# Tuning a minibinder against a *Trichomonas vaginalis* protein

The target is the nucleoplasmin-like domain-containing protein of *Trichomonas vaginalis*.

Target sequence: MSSSKFWSAIISPDKPCQIQVPEDKILMISNACLSEYSEENKNEPTRIVVTKHETPIPEDPIIIATLIPEKKEHCVLEFKFTVEFPCTISVRGKGTIHLVGFYINLNDEIAEEENAVETGDAPEVPLPNPSEIH

Starting minibinder: SREERERRNRELLMEARRLLVAARLYAQLPDLPGDVAERLREELRRRIERIKREVSSELAARVVRRLERRIFRTIDDAERAWRIRNQ

All structures and effects described here are computed, not measured by experiment.

## The first helix and its neighbours

How would you classify the binder mutations Val21 to Ile and Leu67 to Ile together: enhancing, neutral or detrimental? They are predicted to be detrimental relative to the template, the best design so far. Val21, on the first helix, nestles against the target's Ile26, Lys80, Thr82 and Ile110, while Leu67, on the third, has no lasting contact. The variant cannot be placed reliably, so crowding at position 21 is only a guess.

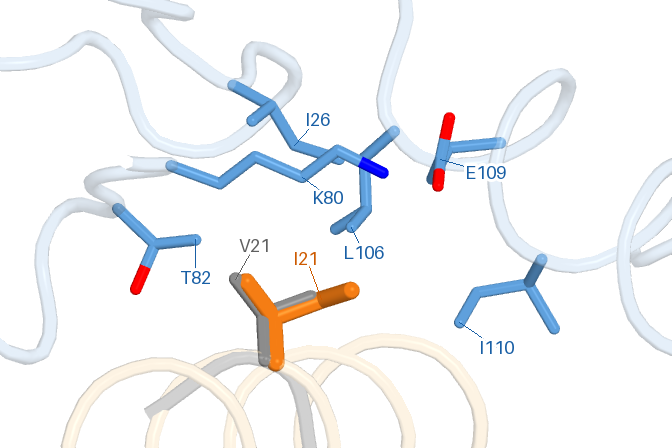
Val21 (gray) to Ile (orange), with target residues including Ile26, Lys80 and Thr82 in blue. Dashes in these pictures mark polar contacts in a single prediction; the text goes by what most predictions agree on, which may be fewer bonds.

Is a binder with Arg18 to Asn and Ala22 to Ile better, worse or the same? It is predicted to be worse. Arg18 hydrogen-bonds to the backbone of target Glu23 and forms a salt bridge with Glu84, while Ala22 touches target Phe85. No dependable complex emerges; lost reach, lost charge or added bulk could be responsible.

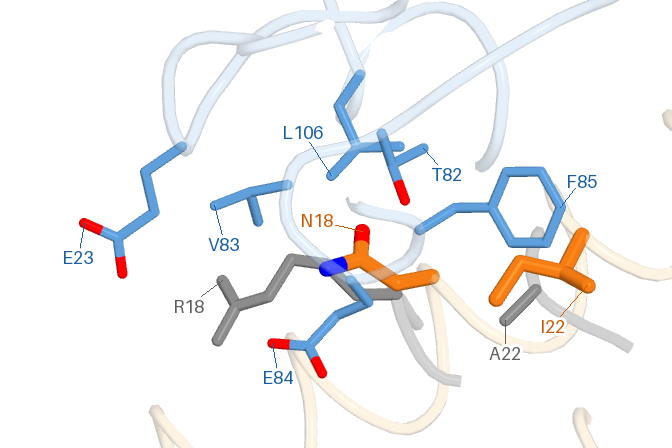
Arg18 to Asn and Ala22 to Ile, with target Glu23, Glu84 and Phe85.

If your budget covers only improvements, does Leu13 to Phe qualify? It doesn't; predicted binding goes down. Leu13 leans on Ile133 in the target's tail. A rigid ring may fit poorly there, though the variant's placement is uncertain.

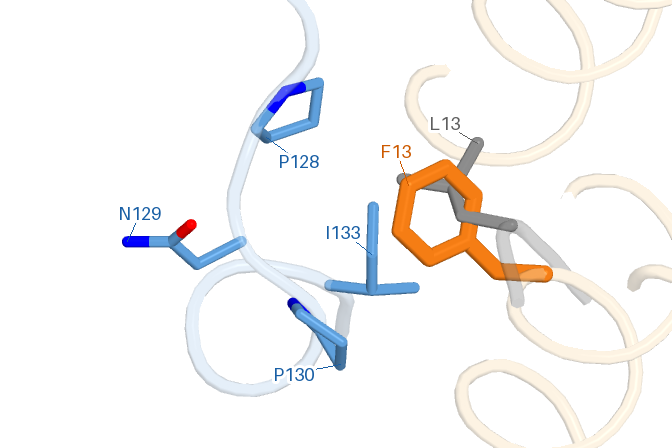
Leu13 to Phe, with target Pro130 and Ile133.

Would Arg24 to Lys mature affinity? No, it erodes predicted affinity. Arg24 forms a salt bridge with target Glu113. Lysine keeps the charge, so its shorter reach may matter, but there is no trustworthy structure to confirm this.

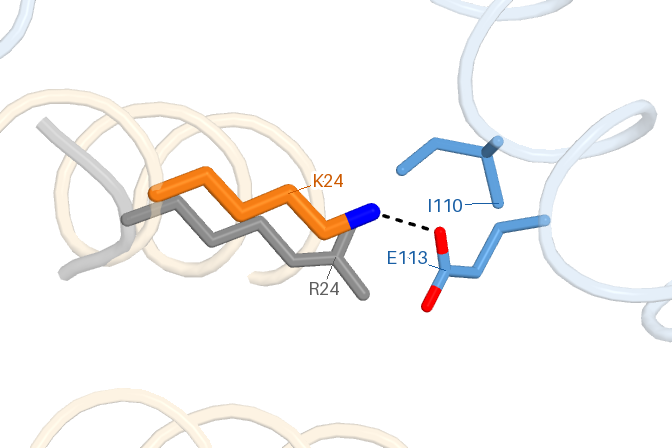
Arg24 to Lys, with target Ile110 and Glu113.

In choosing designs to keep, should you expect Tyr26 to Ile with Arg39 to Val to bind worse than the template? Yes, it is expected to. Tyr26 lies against target Lys52 and Phe85, and Arg39, on the second helix, pairs with target Glu59. Valine cannot make that salt bridge, but the new contacts are unknown and neither mutation can be singled out.

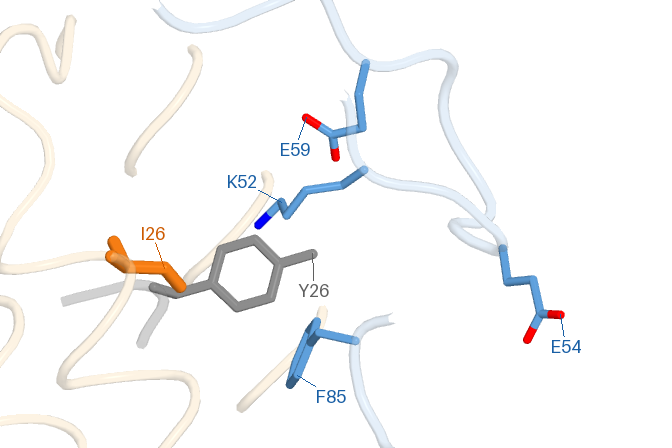
Tyr26 to Ile, with target Lys52, Glu59 and Phe85.

Is Leu20 to Ala enhancing, neutral or detrimental? The computed effect is detrimental. Leu20 only grazes target Ile110, and the variant finds no clear binding position, so the contacts do not explain the loss.

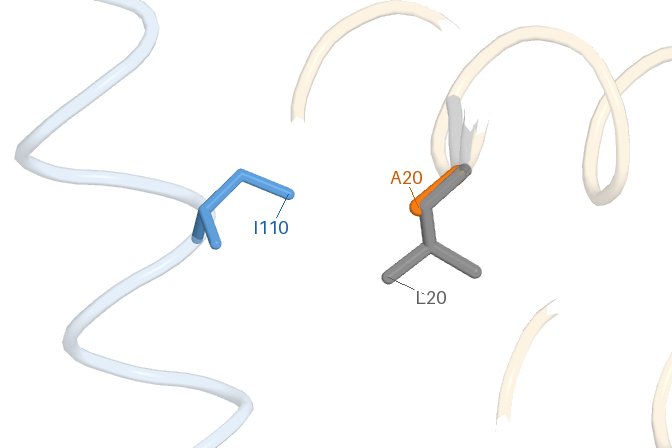
Leu20 to Ala, with target Ile110.

Does Met14 to Glu make binding better, worse or the same? Worse, according to the prediction. Met14 rests on target Asp24 and Leu106. The new arrangement is unresolved, but a negative charge plausibly suits neither the acidic neighbour nor the hydrophobic one.

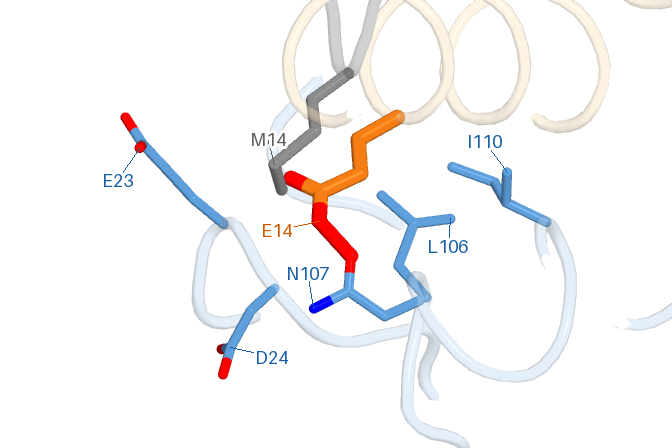
Met14 to Glu, with target Asp24 and Leu106.

Does Val21 to Pro with Leu40 to Tyr earn a place in a budget for stronger binders? It doesn't; modelled binding falls. Val21 sits against the target patch around Ile26, and Leu40 meets target Phe85. The variant has no convincing fit, perhaps because proline, lacking a backbone hydrogen-bond donor, disturbs the first helix.

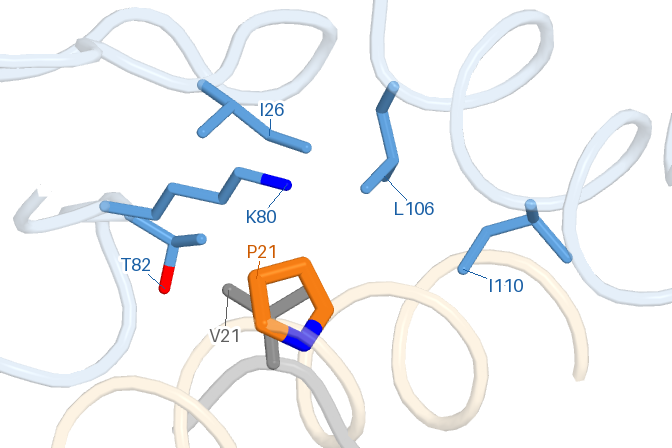
Val21 to Pro, with target Ile26, Lys80 and Thr82.

## Around the target's Lys52, Pro56 and Phe85

Would Tyr26 to Glu count as affinity-maturing? Yes, predicted affinity rises greatly, and this variant becomes the template. Where tyrosine simply lies against target Lys52, glutamate forms a salt bridge with it and still touches Phe85. Binder Leu29 also gains contact with target Phe85. Charge pairing may help, as may removing the bulky ring.

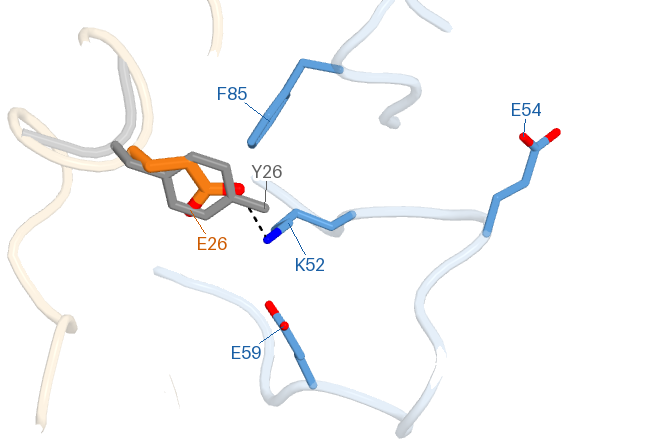
Tyr26 to Glu, with target Lys52, Glu59 and Phe85.

Should Leu29 to Tyr with Arg47 to Lys bind worse than this template? Yes, far worse by prediction. Leu29 fits against the target's hydrophobic Ile62, Phe79 and Phe85, and Arg47 pairs with target Glu84. Tyrosine may be too large or lysine too short; the modelled complex is too uncertain to tell.

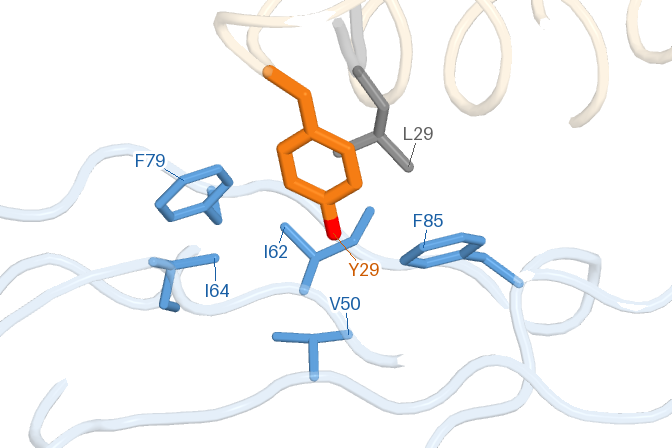
Leu29 to Tyr, with target Ile62, Phe79 and Phe85.

Would you call Glu43 to Tyr enhancing, neutral or detrimental? It is predicted to be enhancing, and it joins the template. Glu43, on the second helix, has no stable partner, whereas tyrosine reaches target Pro56. Aromatic rings pack well against proline, which probably contributes.

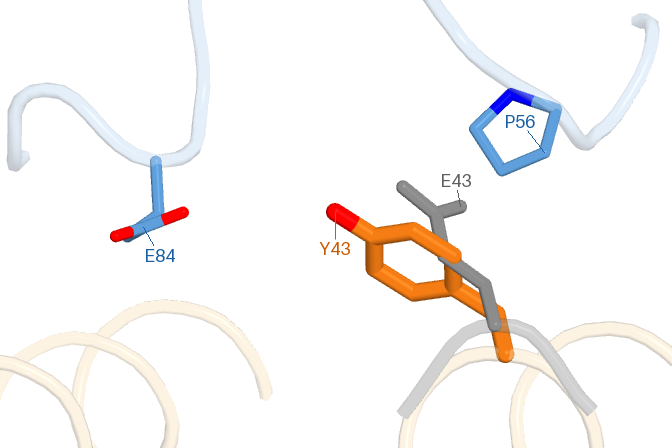
Glu43 to Tyr, with target Pro56 and Glu84.

## The target's helix and nearby loops

Is the variant with Leu19 to Lys and Leu67 to Pro better, worse or the same? It is predicted to be far worse. Leu19 contacts target Glu84, and Leu67 brushes target Ile110 and Glu114. No reliable complex is found. Proline may break the third helix, though the lysine could also contribute.

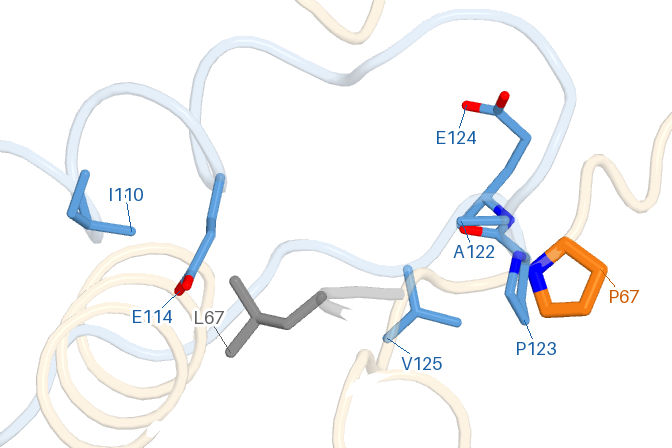
Leu67 to Pro, overlaid on the template's pose, with target Ile110 and Glu114.

With funds only for gains, does Leu20 to Glu with Glu26 to Leu qualify? It doesn't; predicted binding is about flat, so the template stays. Glu20 finds no steady partner, and Leu26 trades the salt bridge for packing against target Lys52, Thr55 and Phe85. The binder shifts, and its Arg10 replaces its Arg17 against target Asn107, Ile110 and Glu114. The bridge at position 26 therefore seems dispensable in this setting.

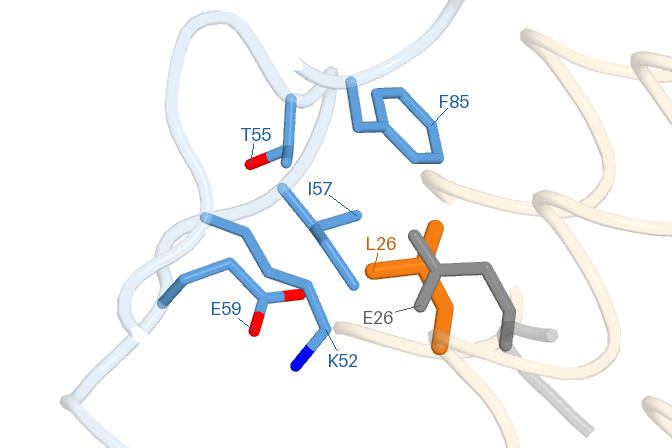
Glu26 to Leu, with target Lys52, Thr55 and Phe85.

Do Arg17 to Ile and Pro30 to Tyr together mature affinity? Yes, computed affinity improves, and both enter the template. Ile17 gives up arginine's polar bonds to target Asn107 and Glu114, keeps Leu106 and Ile110, and adds Glu109. In the binder's loop, Tyr30 extends proline's contact with target Ile62 to Glu59 and Phe85. The binder shifts, bringing its Leu13 and Met14 onto target Ile110 and parting its Arg24 from target Glu113. Broader packing seems to outweigh the lost bonds, but neither mutation can take sole credit.

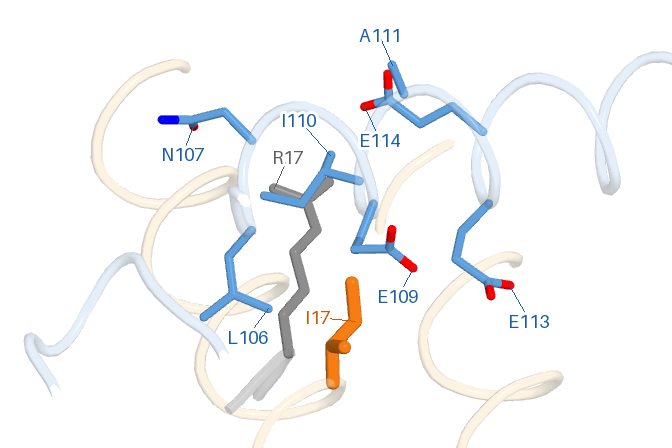
Arg17 to Ile, with target Leu106, Glu109, Ile110 and Glu114.

## Around the target's Glu23, Ile57 and Ile62

Should you expect Arg18 to Lys to bind worse than the template? No, it is predicted to bind about the same, and the template keeps arginine. Lysine retains the hydrogen bond to the backbone of target Glu23 and moves the salt bridge from Glu84 to Glu23. Either long, positive side chain appears to serve.

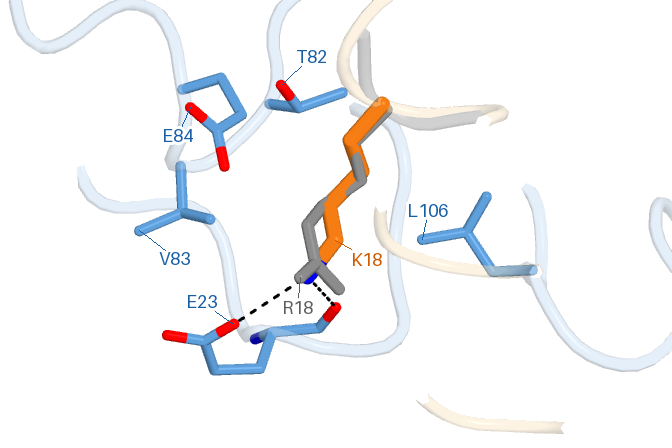
Arg18 to Lys, with target Glu23, Glu84 and Leu106.

Is Leu40 to Tyr alone enhancing, neutral or detrimental? Its predicted effect is neutral, and it is not carried forward. Leucine now only skims target Ile57, while tyrosine contacts both Pro56 and Ile57, without evident benefit. This points to proline as the problem in the earlier pairing with Val21 to Pro, although the template has since changed.

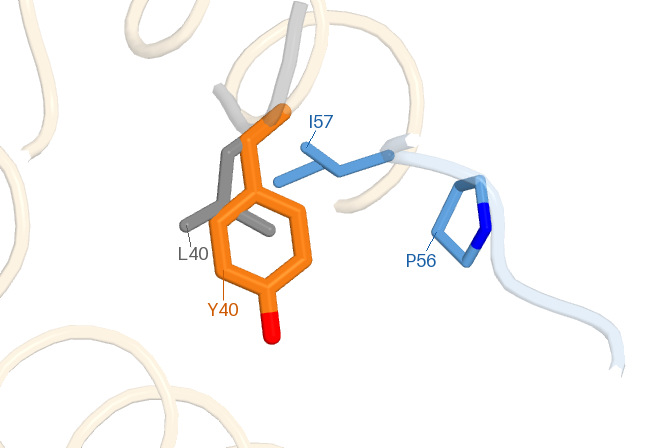
Leu40 to Tyr, with target Pro56 and Ile57.

Does Leu29 to Asn with Arg70 to Lys leave binding better, worse or the same? Modelled binding is worse. Lys70 preserves the third helix's salt bridge to target Glu113, but Asn29 keeps only target Ile62, losing Phe79 and Phe85. Binder Glu26 also loses target Phe85. Reduced hydrophobic packing is the likelier cause, though neither mutation is tested alone.

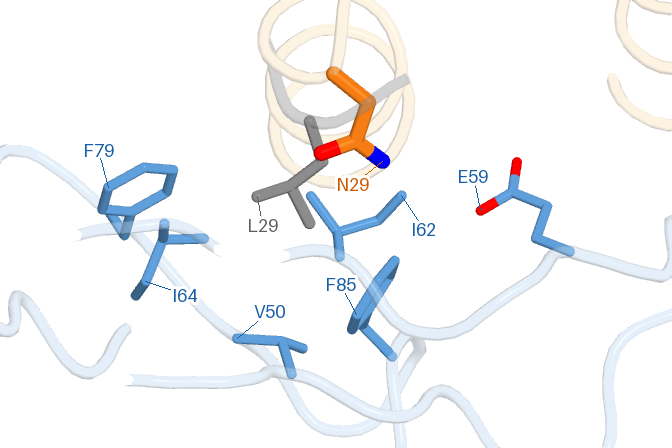
Leu29 to Asn, with target Ile62, Phe79 and Phe85.

Would a budget reserved for tighter binders cover Arg18 to Leu with Tyr30 to Trp? It wouldn't; predicted binding drops. Leu18 still touches target Thr82 and Leu106 but forfeits the bonds to Glu23 and Glu84. Trp30 keeps tyrosine's partners, adding target Lys52 and a hydrogen bond to the backbone of Asp60. The losses at position 18 plausibly outweigh those additions.

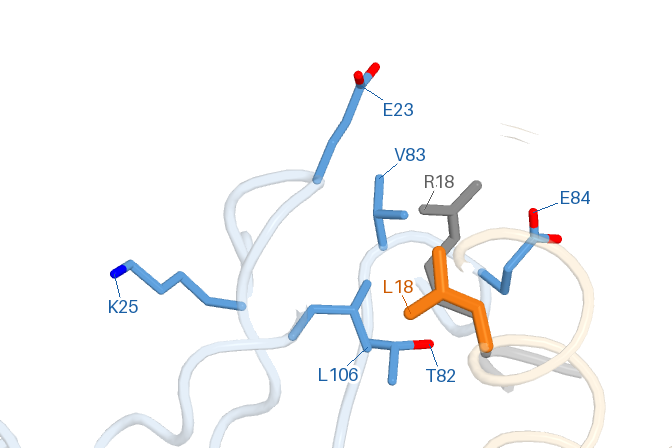
Arg18 to Leu, with target Glu23, Thr82, Glu84 and Leu106.

## The whole interface

The best design carries Arg17 to Ile, Tyr26 to Glu, Pro30 to Tyr and Glu43 to Tyr, and is predicted to bind far better than the start.

Final sequence: SREERERRNRELLMEAIRLLVAARLEAQLYDLPGDVAERLREYLRRRIERIKREVSSELAARVVRRLERRIFRTIDDAERAWRIRNQ

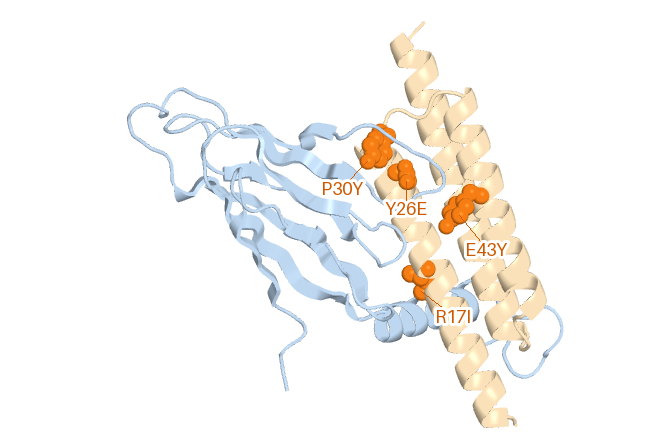
The final complex, with the target pale blue, the binder pale orange and the mutated side chains as orange spheres.

The predictions favor a binder whose first helix presents a largely hydrophobic face. Leu13, Met14 and Ile17 cover the target's helix around Leu106 and Ile110, Val21 sits by target Ile26, and Leu25 and Leu29 meet target Phe79 and Phe85. Position 18 suits arginine or lysine, reaching into the target's acidic loops. Position 26 does better with glutamate than tyrosine, although leucine serves comparably when paired with Glu20.

Beyond that helix, the favored design has tyrosine at 43 against target Pro56 and tyrosine at 30, whose benefit is seen only together with Ile17. Arginines at 47, 62, 66 and 70 pair with acidic target residues. The predictions discourage an acid at 14 and, in the starting design, Phe13, Ala20 or Lys24. Paired mutations argue more tentatively against prolines within helices, an uncharged residue at 18, and bulky or polar replacements for Leu29.